The binder covers a largely hydrophobic stretch of helical surface, along with part of a loop near the C-terminus, on an ESX-1 secretion-associated protein from Segniliparus. It is a 75-residue minibinder. All structures and binding outcomes here are computed, not measured.

Target sequence: MQPAEVRRIGSELQGDGNQVGRIETDVITAGNLLVSALSGTPAASSAQGFATGTAQLGESMNKYHDYLVAFGQSLISAAASYEKIDEHHGRAFASVENKIDQADAPFRGFQG

Starting binder: MSIFVRGFAEIFENNPDAKIIGAKPRRVKDISVFDLEIKIKSGGKERIVNIPLVAPADSEEYKELAELLKKLLKS

Predicted complex (target, then binder):
């Protein structure tokens, strides 16, 4: 795999991570909005249950956000270092390919 | 089922003051998202709120939420 492709994948992972962060903010805001909007209605306790769940989910999403951004940065840094390696390479690319495969780990939102 | 899924279902089941009027799916990596449009009636006022509903992609939670949303959109 070429350094430019590794850099591209790393940048994509950072972008996806940043999008997860934005969704996390919206999820937490939605929980609070429903509690406020349904206050004083028969649904008030159910809205609170939802908001509690979104707070827990937000913690898991924050960890996933951090994971994607950090791994994407790791790939970008690896690609930059690899560009200094002449035609004796090989080992560095094999290591990066394994890390790319690990980036597809499933999201565990309800477990925290 | 998580408190989140049960709480969500209870908000809309048999509640004339809250109705899901739209749901649009999308995905970012391992996160599945339903972008919901919800009409809420409270204190004699009506307002529209847009919220994301998330679940792990390819999860039982996602499947349960998808089935629940189909029922709620028909009502």

Each step makes substitutions in the parent sequence, the best binder so far, which changes only where stated.

## Step 1: I11E

Binder I11, in the first helix, rests against target L38, S46, A47 and F50. How would you rate I11E for binding?

Prediction: Very harmful, most likely. No reliable bound arrangement emerges, probably because burying a charge among these mostly nonpolar residues is costly.

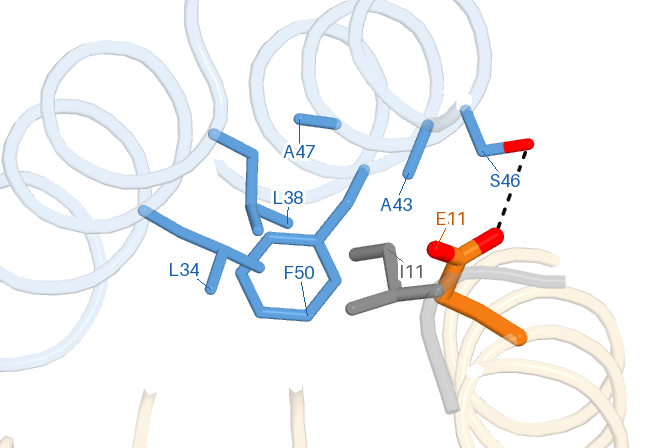
I11E near target L38, S46, A47 and F50, with the old side chain gray, the new one orange and target residues blue. Each close-up shows one of several predicted models, with close polar atoms joined by dashes; some don't hold up in repeat predictions, and the text doesn't count them.

## Step 2: S2D+S42P

Binder S2, in a loop, touches target F110, while S42 in the second strand grazes target A37. Following S2D+S42P, how does the binder compare with the parent sequence?

Prediction: It binds comparably. D2 lets go of F110 and P42 still grazes A37, suggesting that neither serine contributes much here.

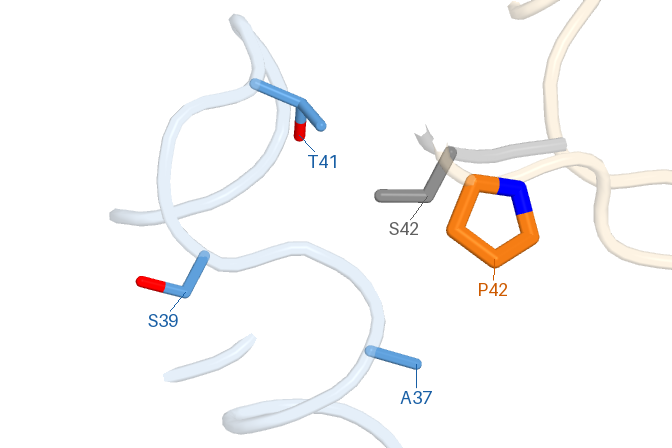
S42P beside target A37, S39 and T41.

## Step 3: R47N

Binder R47, in the third strand, just reaches target A37. Does the binder attach better after R47N?

Prediction: No, about as before. N47 makes no lasting contact, so that marginal touch seems dispensable.

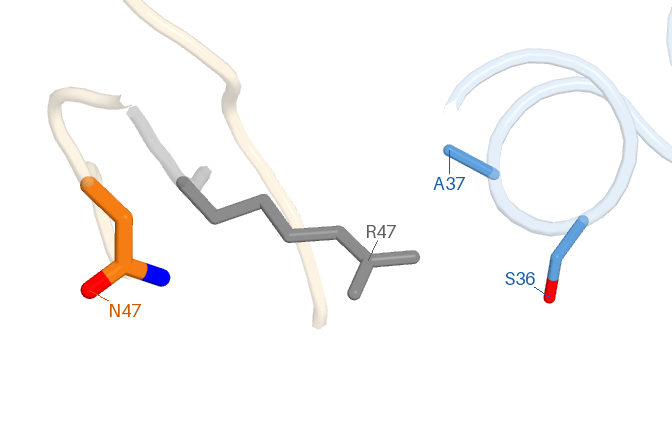
R47N near target S36 and A37.

## Step 4: F4Y

Binder F4, in the first helix, lies against target F50, G53, T54, L57 and F110. How does F4Y rate as a change to binding?

Prediction: Beneficial, most likely, and F4Y enters the parent sequence. Tyrosine keeps the aromatic ring and all these contacts except F110. The contacts do not explain the gain.

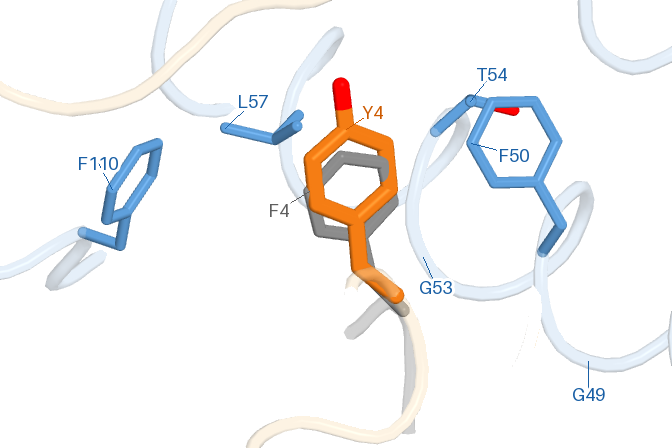
F4Y among target F50, G53, T54, L57 and F110.

## Step 5: V49I

Binder V49, in the third strand, meets target L33. Following V49I, how does binding compare?

Prediction: It is comparable. I49 also meets L33, and binder K29 gains a salt bridge to target D16. The extra methyl group appears to be tolerated without adding useful packing.

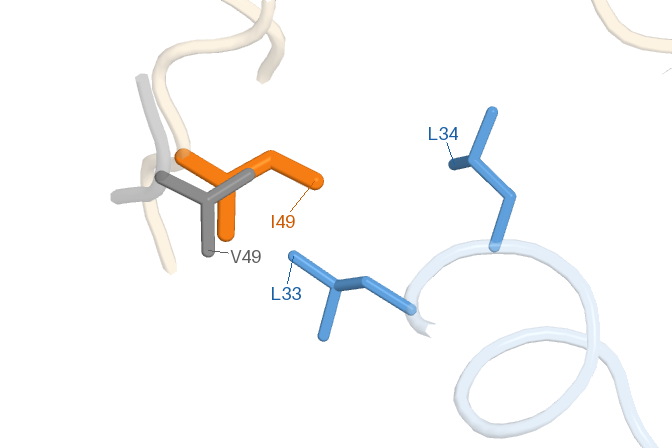
V49I beside target L33 and L34.

## Step 6: I11D

Binder I11 sits among target L38, S46, A47 and F50. Would I11D make the binder attach better?

Prediction: No, it attaches far less well. D11 hydrogen-bonds to S46 but leaves the nonpolar residues, and binder E10 loses its own bond to S46. A polar contact apparently cannot replace hydrophobic burial here.

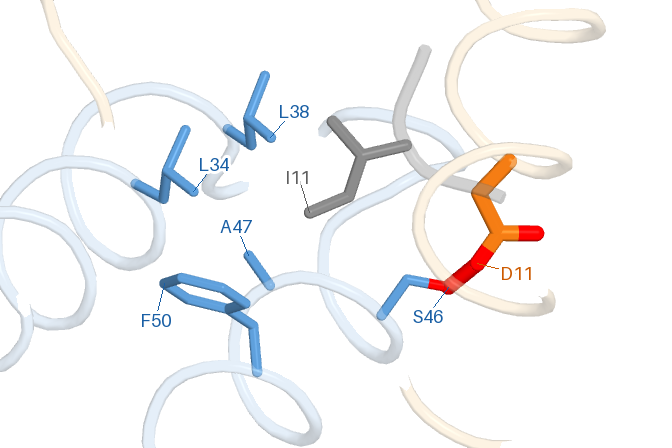
I11D with target L38, S46, A47 and F50.

## Step 7: E10L+R27H

Binder E10, in the first helix, hydrogen-bonds to target S46, while R27 in the binder's first strand has no stable target contact. How would you rate E10L+R27H?

Prediction: Very harmful, most likely. L10 only brushes S46, H27 remains out of contact, and binder V54 parts from target L57. The contacts do not clearly explain so large a drop, and either substitution could be responsible.

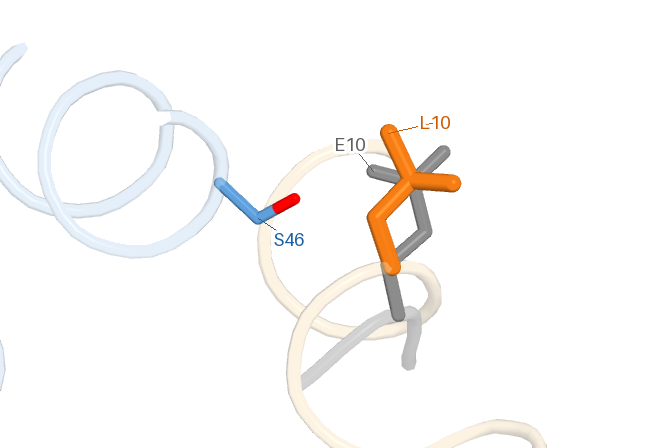
E10L beside target S46.

## Step 8: Y4L

Binder Y4 covers target F50, G53, T54 and L57. Following Y4L, how does the binder compare with the parent sequence?

Prediction: It binds worse. L4 keeps these contacts except L57, and binder K29 loses a salt bridge to target D104. Leucine probably spans this patch less well than an aromatic ring.

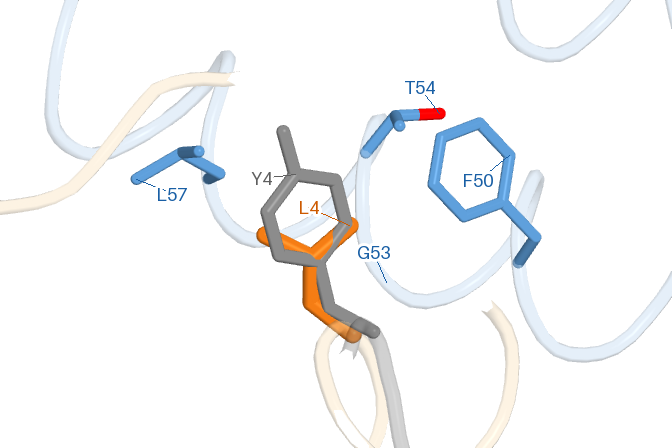
Y4L with target F50, G53, T54 and L57.

## Step 9: I21L

Binder I21, in the first strand, makes no persistent contact with the target. Does the binder attach better after I21L?

Prediction: Yes, it attaches better, and I21L joins the parent sequence. L21 also stays off the target, and binder V54 loses target L57, so the contacts offer no explanation. An effect on the binder's own fold is possible.

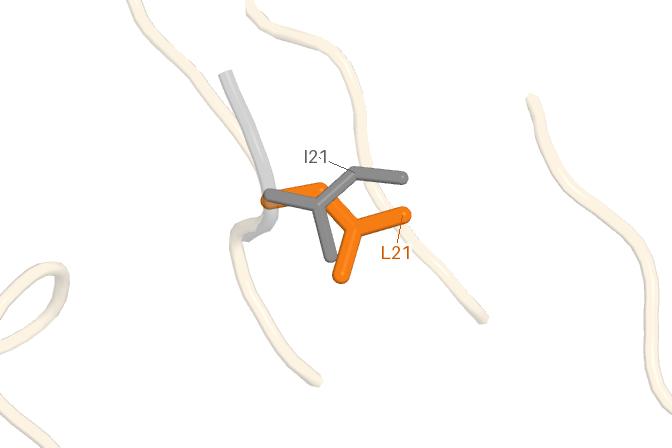
I21L, with no target residue close enough to draw.

## Step 10: P52E

Binder P52, in the third strand, rests on target D26 and V27. How does P52E rate?

Prediction: Harmful, most likely. E52 merely skims target A30, and binder I3, V28 and S42 lose contacts. Repulsion from D26 or the loss of proline's rigid ring may unsettle the fit.

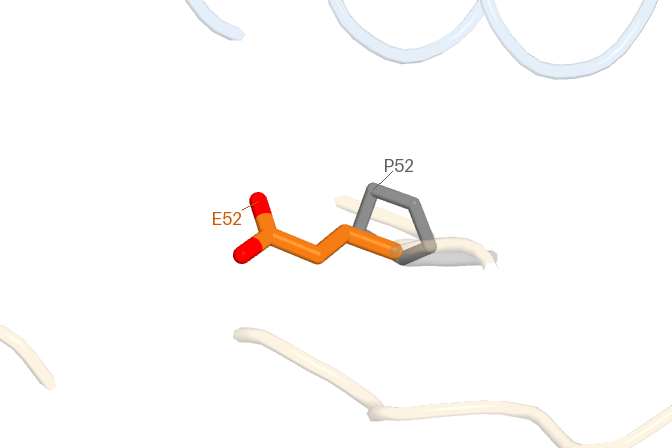
P52E, with the old binder laid onto the new pose and no target residue close enough to draw.

## Step 11: D30G

Binder loop residue D30 touches target Y64, P106 and F107. It hydrogen-bonds to the F107 backbone and, through its own backbone, to Y64. Following D30G, how does binding compare?

Prediction: It is much the same. G30 keeps only the backbone bond to Y64, which needs no side chain. Binder K29 may compensate by pairing with target D16 and touching target L68.

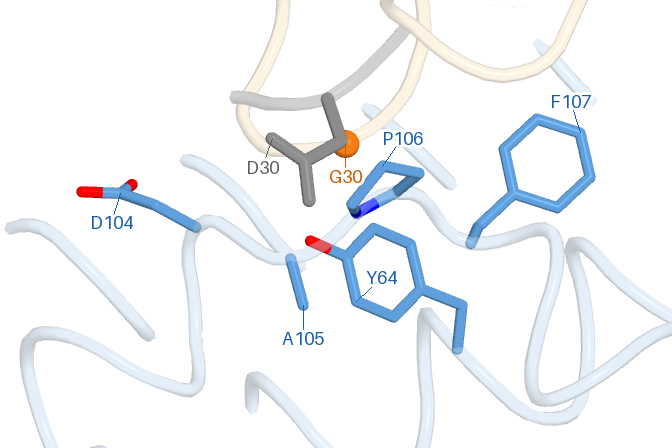
D30G near target Y64, P106 and F107.

## Step 12: R26Y+V28S

In the binder's first strand, R26 grazes target Q19 and I23, while V28 sits against both and target D16. Would R26Y+V28S improve attachment?

Prediction: No, it attaches far less well, with no dependable bound arrangement. Small, polar serine may give up valine's packing, but the tyrosine could also be responsible.

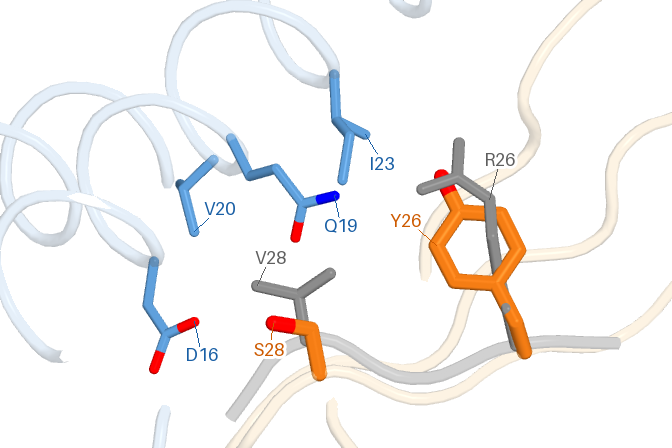
R26Y+V28S laid onto the earlier design's pose, near target D16, Q19, V20 and I23.

## Step 13: I31Q+S42P

In the binder's second strand, I31 nestles among target V20, M61, Y64 and F107, and S42 now hydrogen-bonds to the backbone of target A37. How would you rate I31Q+S42P?

Prediction: Very harmful, most likely. Q31 holds no stable contact, P42 only brushes target A37 and T41, and the binder shifts. Polar glutamine plausibly suits the hydrophobic pocket poorly. S42P was tolerated in step 2, but now removes a hydrogen bond and may share the blame.

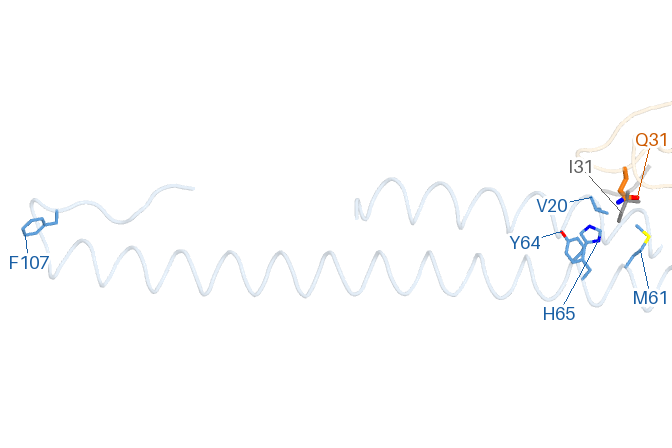
I31Q with target V20, M61, Y64 and F107.

## Step 14: E10G+K29R

Binder E10 hydrogen-bonds to target S46, and binder loop residue K29 lies against target D16 and Y64. Following E10G+K29R, how does the binder compare?

Prediction: It binds better, and both substitutions enter the parent sequence. G10 hardly reaches S46, while R29 contacts target L13, D16, Y64 and D104, forming salt bridges with the aspartates. Arginine's broad charged group may suit this acidic site, though its effect is not separated from that of E10G.

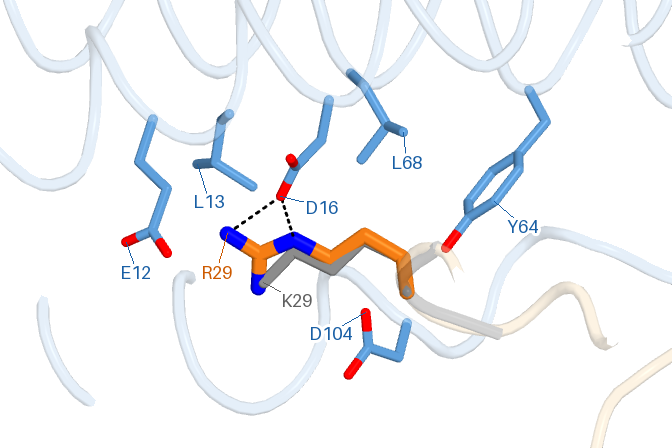
K29R among target L13, D16, Y64 and D104.

## Step 15: I11R+R47L

Binder I11 contacts target L38, S46, A47 and F50, while binder R47 skims target L33 and A37. Does the binder attach better after I11R+R47L?

Prediction: No, it attaches far less well. R11 bonds to the S46 backbone and touches F50 but loses L38 and A47, while L47 grazes A37. Steps 1 and 6 point to the charge at position 11, although R47L is not tested alone.

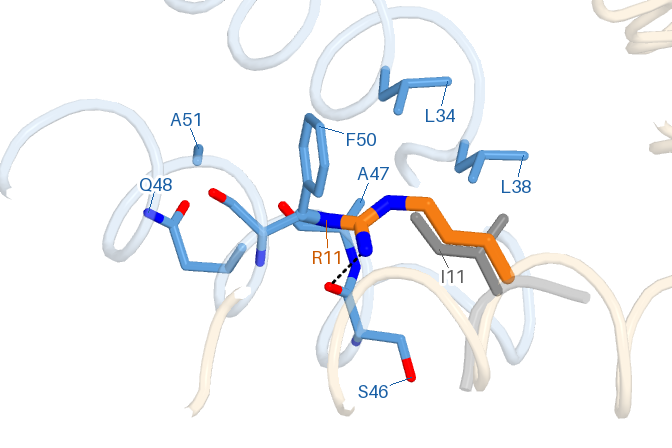
I11R near target L38, S46, A47 and F50.

## Step 16: Y4W

Binder Y4 now touches target F50, G53, T54, L57 and F110. How does Y4W rate?

Prediction: Harmful, most likely. W4 keeps these contacts except F110, but binder I11 separates from F50 and binder V28 from target I23. The larger ring system may disturb the surrounding packing.

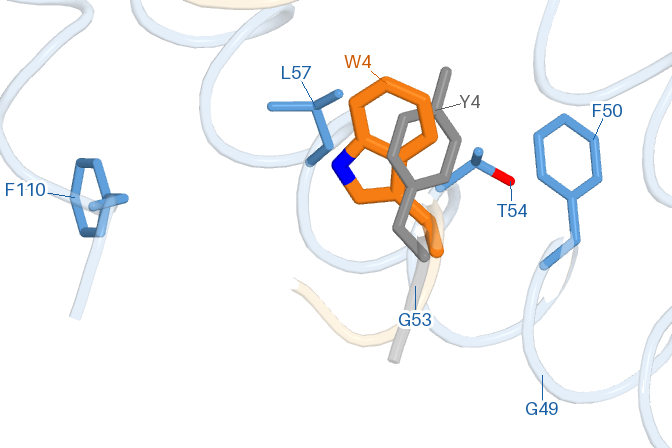
Y4W among target F50, G53, T54, L57 and F110.

## Step 17: R29P

Binder R29 forms salt bridges with target D16 and D104 and touches target L13 and Y64. Following R29P, how does the binder compare with the parent sequence?

Prediction: It binds far worse. P29 touches only D16, binder D30 loses its backbone bond to Y64, and binder I31 leaves target M61. Proline removes the charge and probably distorts the loop too.

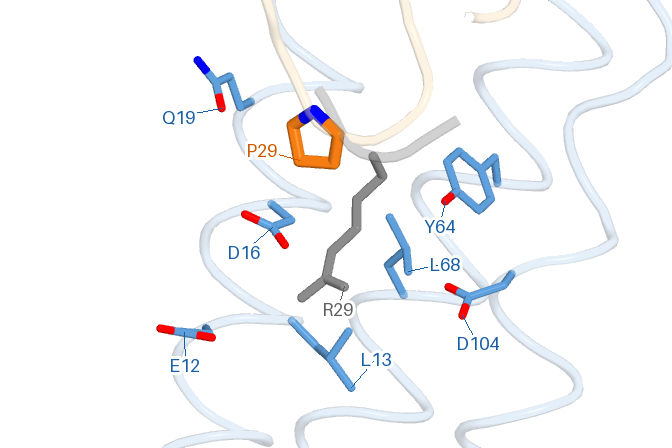
R29P with target L13, D16, Y64 and D104.

## Step 18: I31K

Binder I31 occupies the pocket formed by target V20, M61, Y64 and F107. Would I31K make the binder attach better?

Prediction: No, it attaches less well. K31 retains only Y64, and binder D30 loses its backbone bond to that residue. A flexible, charged side chain seems a poor match for this nonpolar pocket.

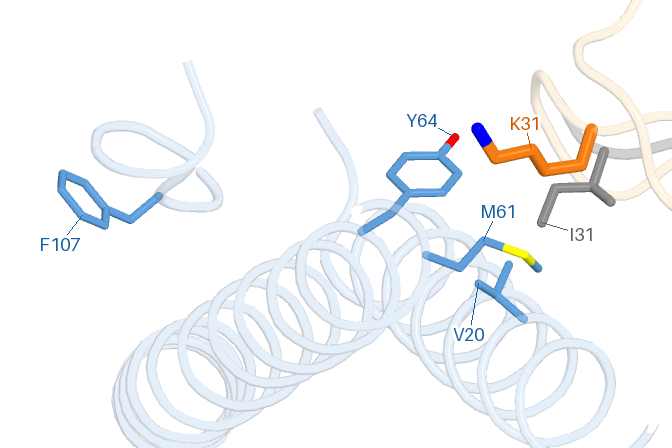
I31K near target V20, M61, Y64 and F107.

## Step 19: E61D

Binder E61, in the second helix, leans on target F110. How would you rate E61D?

Prediction: Neutral, most likely. The shorter D61 makes no lasting target contact, suggesting that this peripheral touch matters little.

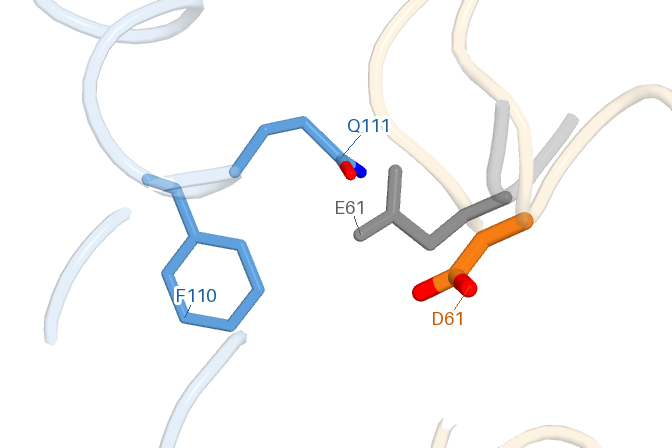
E61D near target F110 and Q111.

## The resulting design

The best design carries F4Y+E10G+I21L+K29R. It is predicted to bind far better than the starting binder, and its interface is modelled with confidence.

Final binder: MSIYVRGFAGIFENNPDAKILGAKPRRVRDISVFDLEIKIKSGGKERIVNIPLVAPADSEEYKELAELLKKLLKS

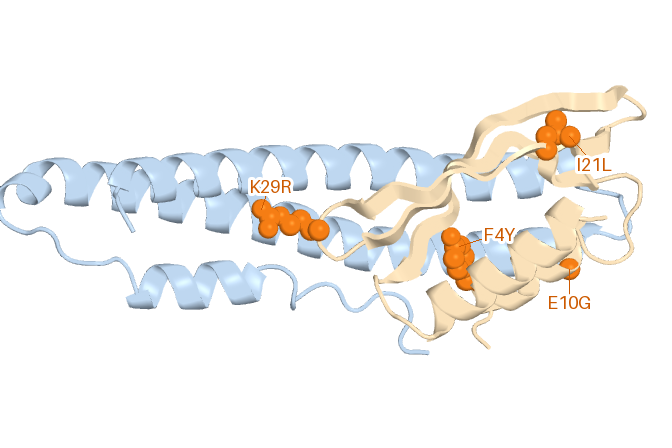
The final complex, with the target pale blue, the binder pale orange and the side chains that differ from the start as orange spheres.

## What this target wants

The predictions favor hydrophobic anchors at binder positions 11 and 31, with isoleucine facing target L38 and F50 at the first and target V20, M61, Y64 and F107 at the second. At position 4 they favor a single aromatic ring, with tyrosine ahead of phenylalanine, leucine and tryptophan. Arginine at 29, bridging target D16 and D104, is favored in company with glycine at 10. Leucine at 21 helps without an evident contact. Proline at 52 is worth keeping, as is probably valine at 28.

The predictions argue against charge at 11 or 31, proline at 29 and glutamate at 52. The pairs E10L+R27H, R26Y+V28S and I31Q+S42P are also best avoided. Binder positions 2, 30, 47, 49 and 61 each accept a substitution with little change in predicted binding.